# Redesigning a minibinder for holo-[acyl-carrier-protein] synthase

The target was bacterial holo-[acyl-carrier-protein] synthase.

Target sequence: MLGCDIIEIERIEKSILKFGDNFLKHILSDNEIVLYNKRGKKAEFAAGRFAAKEAVSKALGTGIGIDYRFTDIEILPNEHGKPYVYLKSQKKENIEISISHSRMNAVAVCIIKEAE

Starting binder sequence: QKKRKKLIELLENFTDQITYIMVKQGDESEEFEKIFRFLERFLEAIERTTDVEEAFAMFERFGNELSDIAKGFNNSEARRILRRFFRRVRRLRQ

Every structure and binding outcome here was predicted by computation, not measured.

## Trial 1: D16K, E40H

Binder Asp16 hydrogen-bonded to target His26 and the Phe70 backbone and touched Ile64 and Arg69; binder Glu40 hydrogen-bonded to target Asn22. The variant was predicted to bind far worse. It could not be placed reliably on the target. Lysine may have repelled Arg69, but neither change was tested alone.

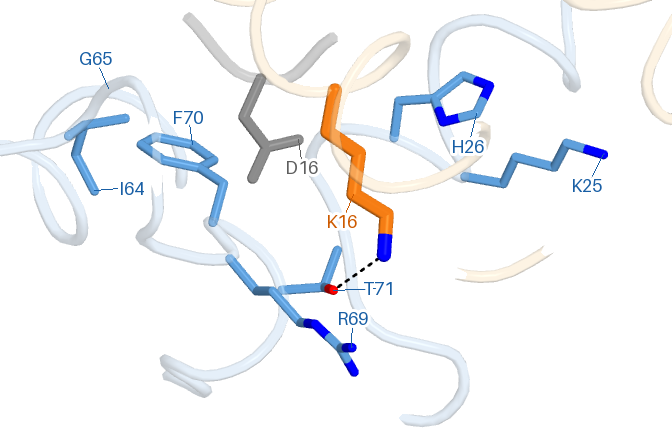
D16K near target His26, Arg69 and Phe70, with the old side chain gray, the new one orange and target residues blue. Each close-up shows one of several predicted models, with close polar atoms joined by dashes; the text goes by what most predictions agree on, which may be fewer bonds.

## Trial 2: T15K, F36M

Binder Thr15 rested against target His26, and binder Phe36 against target Phe19. Predicted binding stayed about level. Both replacements kept those partners, suggesting that their flexible carbon chains could supply similar packing.

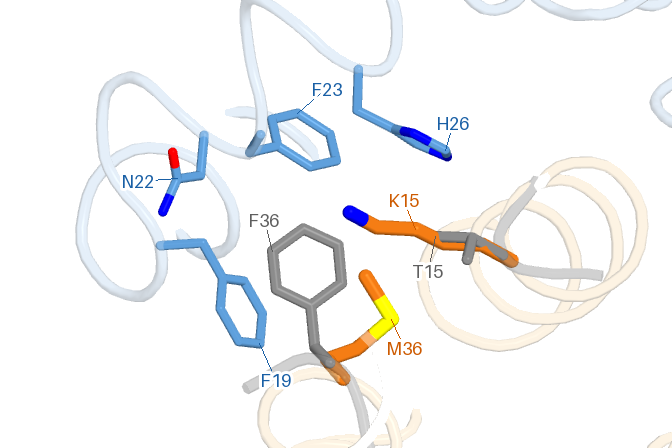
F36M and T15K beside target Phe19 and His26.

## Trial 3: V23L

Binder Val23, in helix 1, occupied a hydrophobic patch formed by target Ile7, Ile12, Phe23 and Phe50. By the score, little changed. Leucine traded Ile7 for target Arg11, including a backbone hydrogen bond, so the patch apparently accepted extra bulk without rewarding it.

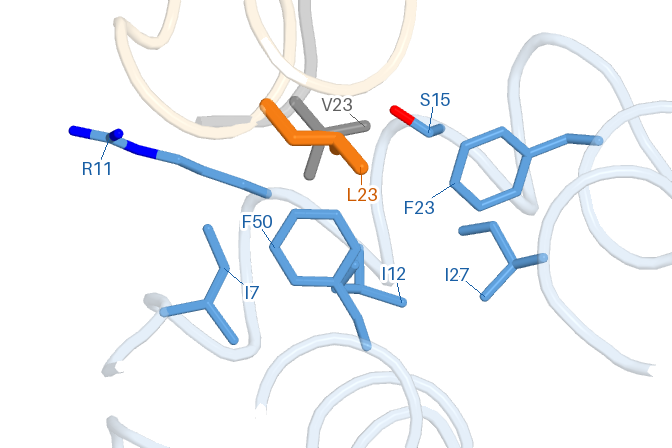
V23L among target Ile7, Arg11, Ile12, Phe23 and Phe50.

## Trial 4: E12D, V23F, F36L

Binder Glu12 formed a salt bridge with target Arg69, while Val23 filled the hydrophobic patch and Phe36 met target Phe19. The modelled interface deteriorated. All three replacements kept their partners, but binder Asp16 lost target Phe70. The bulky ring at position 23 may have shifted helix 1, though its effect was not isolated.

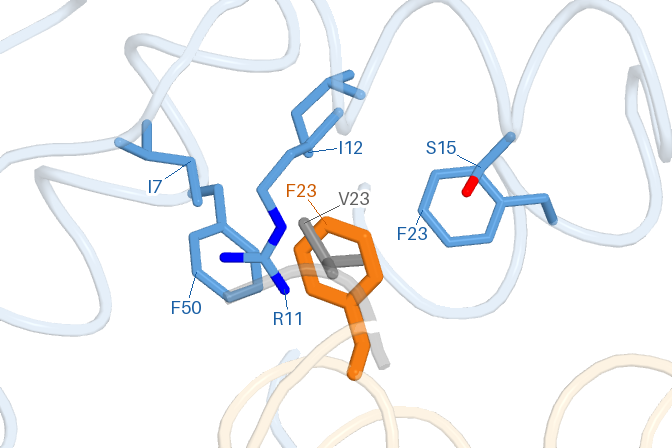
V23F surrounded by target Ile7, Ile12, Phe23 and Phe50.

## Trial 5: E40D

In helix 2, binder Glu40 hydrogen-bonded to target Asn22. Shortening it left predicted binding essentially unchanged. Aspartate kept that bond and added one to target His26, perhaps gaining only enough to offset the cost of shedding water.

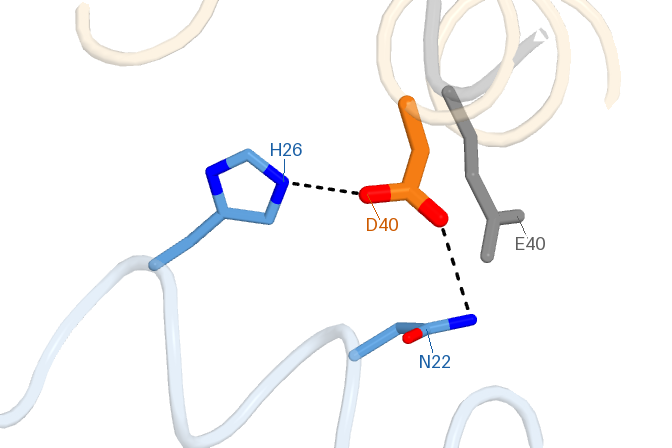
E40D next to target Asn22 and His26.

## Trial 6: N13G, E40N

Binder Asn13 lay against target loop residue Gly65, and binder Glu40 against target Asn22. The pair was superior by the score and became the working design. Gly13 only grazed the loop, Asn40 hydrogen-bonded to target His26, and binder Asp27 gained a salt bridge to target Lys14. Reduced crowding or removal of a charge may have helped; a His26 bond had brought no gain with aspartate.

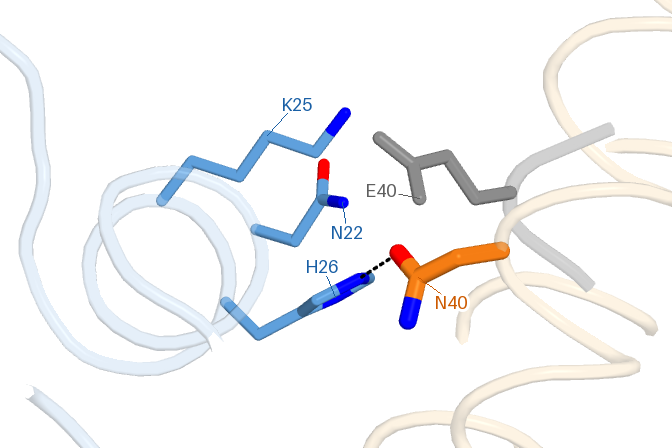
E40N near target Asn22, Lys25 and His26.

## Trial 7: E12N, T19I

Binder Glu12 paired with target Arg69, and binder Thr19 touched target Phe23 and Phe70. The score roughly matched that of the working design. Asn12 kept contact without the salt bridge, Ile19 added target His26, and binder Tyr20 lost aromatic packing. Gains and losses may have cancelled.

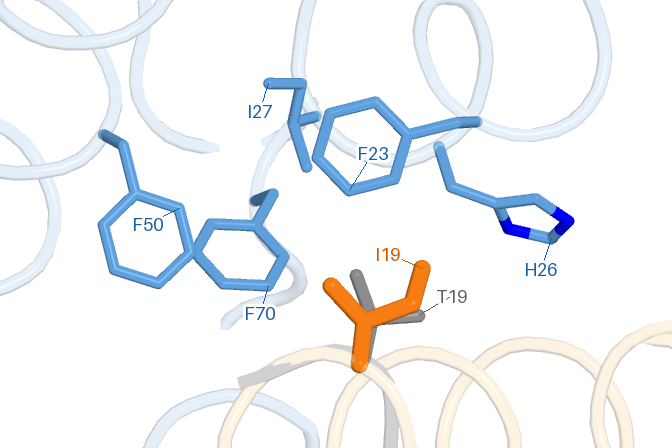
T19I among target Phe23, His26 and Phe70.

## Trial 8: Q17K, K24E, D27I

Binder Gln17 touched target Gly65, while binder Lys24 and Asp27 formed salt bridges with target Asp5 and Lys14, respectively. The modelled interface deteriorated sharply. Both bridges vanished, Lys17 merely brushed target Ile64, and Ile27 found no lasting partner. Lost charge pairing was a likely contributor.

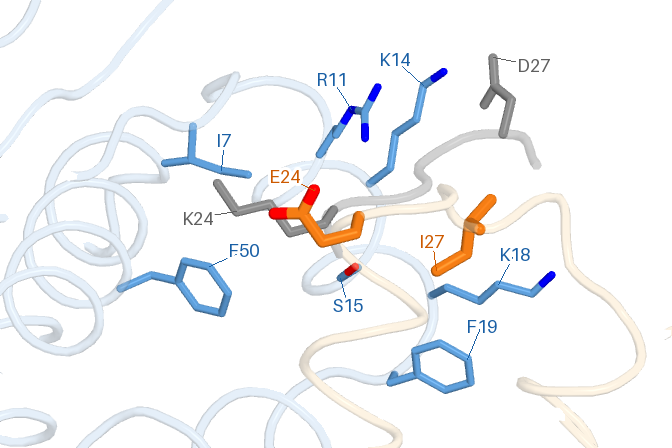
K24E and D27I with target Ile7, Arg11 and Lys14.

## Trial 9: E12N, T19I, L43E

Binder Glu12 met target Arg69, binder Thr19 met target Phe23 and Phe70, and binder Leu43 scarcely reached target His26. This combination was predicted to bind better, and all three changes entered the working design. Glu43 hydrogen-bonded to His26, Asn12 to Arg69, and binder Arg37 to the target Lys18 backbone. Only L43E distinguished this from trial 7, so it made the difference here, probably by giving the histidine a polar partner.

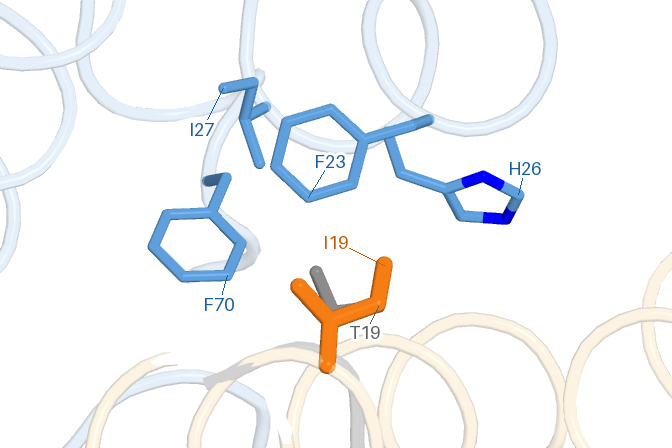
T19I beside target Phe23, His26, Ile27 and Phe70.

## Trial 10: E28D, E43M

Binder loop residue Glu28 skimmed target Lys14 and Lys18, and binder Glu43 hydrogen-bonded to target His26. The result was inferior by the score. Asp28 stayed peripheral and Met43 made no stable contact. Losing the Glu43 bond plausibly mattered, even though binder Asn40 picked up His26.

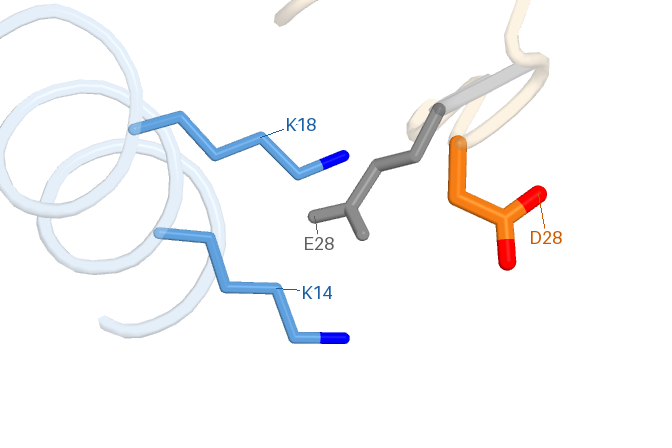
E28D near target Lys14 and Lys18.

## Trial 11: K24E, E43A

Binder Lys24 engaged target Asp5 and the Ile6 backbone, while binder Glu43 held target His26. Predicted binding worsened. Glu24 put negative charge near target Asp5 and Glu54, and Ala43 lost the histidine. Repulsion, the missing hydrogen bonds or both could have been responsible.

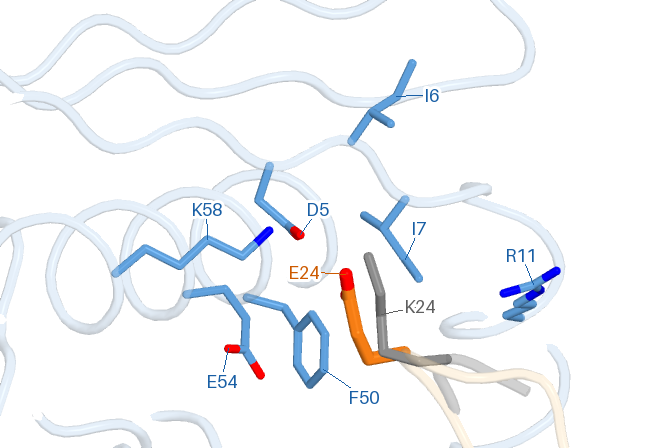
K24E beside target Asp5, Phe50 and Glu54.

## Trial 12: V23H, G26D

Binder Val23 sat against target Ile7, Phe23 and Phe50, and binder Gly26 lightly contacted target Arg11. The modelled interface was about as good as before. His23 hydrogen-bonded to target Ser15 and Asp26 formed a salt bridge with Arg11, but binder Ile19 and Lys24 lost contacts, possibly offsetting these gains.

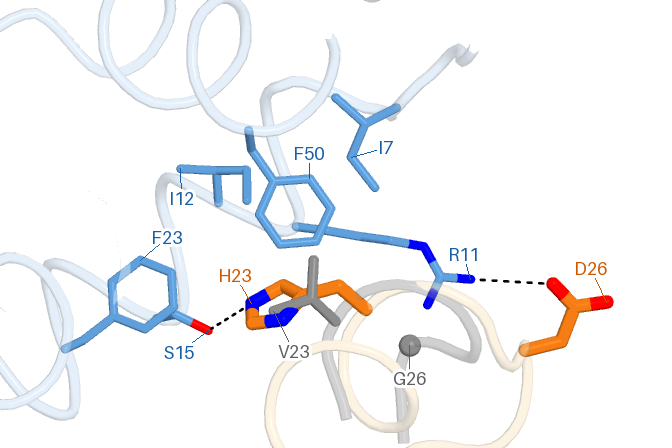
V23H and G26D with target Arg11, Ser15 and Phe50.

## Trial 13: G13N, F36S

Binder Gly13 hardly met target Gly65, whereas binder Phe36 spanned target Phe19, Asn22 and Phe23. The variant was far inferior by the score. Ser36 retained only Phe19, and binder Asp16 and Ile19 lost interactions with target Phe70. Serine probably offered too little hydrophobic surface, although restoring Asn13 may also have hurt.

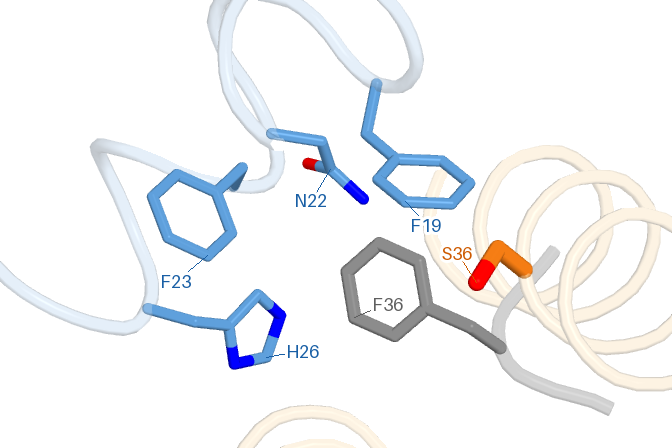
F36S near target Phe19, Asn22 and Phe23.

## Trial 14: R37K

Binder Arg37 touched target Phe19 and hydrogen-bonded to the target Lys18 backbone. Predicted binding held steady. Lysine kept the packing without the bond, suggesting that the bond contributed little.

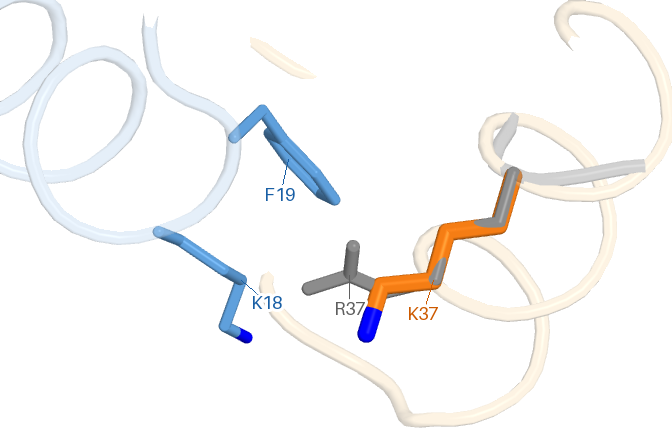
R37K alongside target Lys18 and Phe19.

## Trial 15: Y20F

Binder Tyr20, in helix 1, leaned on target Glu54. Removing its hydroxyl made no clear difference to the score. Phenylalanine contacted target Phe50 as well as Glu54, so the tyrosine hydroxyl appeared dispensable.

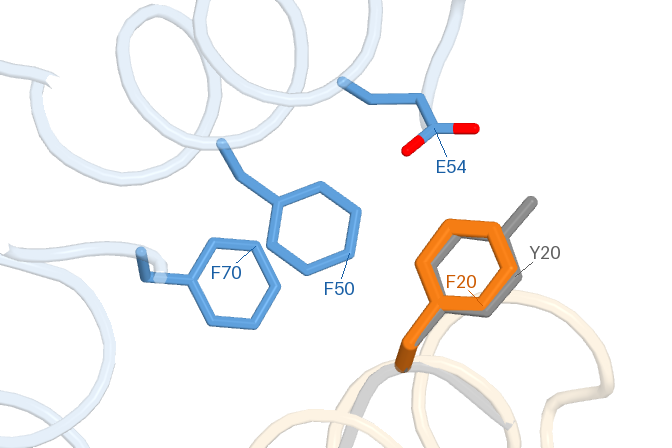
Y20F with target Phe50, Glu54 and Phe70.

## Trial 16: V23F, R37Q, E43N

Binder Val23, Arg37 and Glu43 contacted the target's hydrophobic patch, Lys18 and Phe19, and His26, respectively. Much worse binding was predicted. Gln37 and Asn43 disengaged, and although the new phenylalanine occupied the patch, binder Lys24 lost its salt bridge and hydrogen bonds. The ring may have displaced its neighbour while the shorter side chains loosened helix 2's hold.

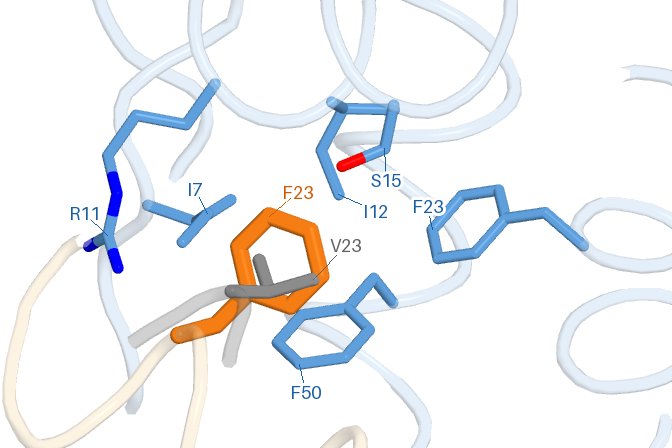
V23F among target Ile7, Arg11, Phe23 and Phe50.

## Trial 17: Y20S

Binder Tyr20 lay against target Glu54 without hydrogen-bonding to it. The modelled interface improved, and the change joined the working design. Ser20 hydrogen-bonded to Glu54, which binder Lys24 now also reached, despite nearing target Lys58 and losing its bond to target Ile6. Since phenylalanine had been neutral, the benefit probably came from a small side chain with a well-placed hydroxyl.

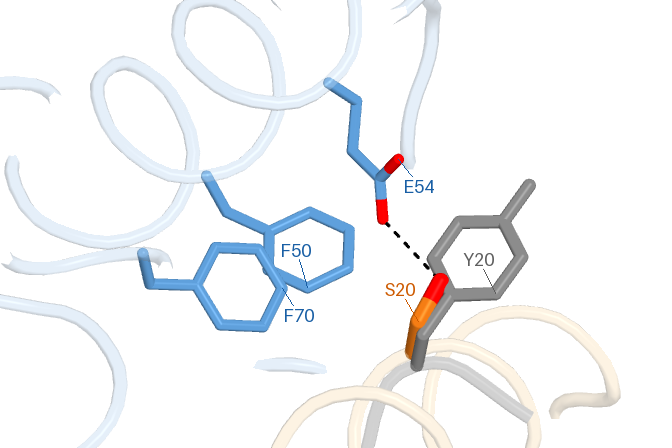
Y20S with target Phe50, Glu54 and Phe70.

## What the predictions favor

The best design came from trial 17 and carried E12N, N13G, T19I, Y20S, E40N and L43E. It was predicted to bind far better than the start, with a confidently modelled interface.

Final binder sequence: QKKRKKLIELLNGFTDQIISIMVKQGDESEEFEKIFRFLNRFEEAIERTTDVEEAFAMFERFGNELSDIAKGFNNSEARRILRRFFRRVRRLRQ

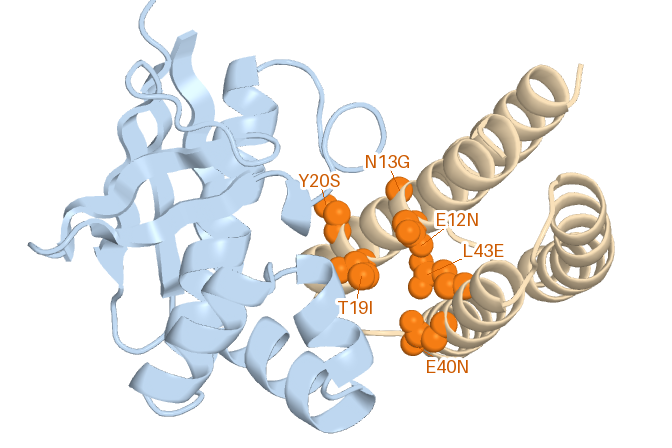
The final complex, with the target pale blue, the binder pale orange and side chains that differ from the start as orange spheres.

The predictions favor a hydrophobic centre edged with matched polar groups. Binder Ile19, Met22, Val23 and Phe36 covered target Phe19, Phe23, Phe50 and Phe70. Around them, the preferred binder has aspartate at 16 for target Arg69 and the Phe70 backbone, a small hydrogen-bond donor at 20 for target Glu54, a positive charge at 24 for target Asp5 and Glu54, and glutamate at 43 for target His26. Binder Gly13 and Asn40 were favored as a pair.

The changes to avoid were all tested in combinations, so their individual costs remain uncertain. The predictions disfavor designs that reverse the charge at binder position 16 or 24, put phenylalanine at 23, shrink Phe36 to serine, or give up Glu43.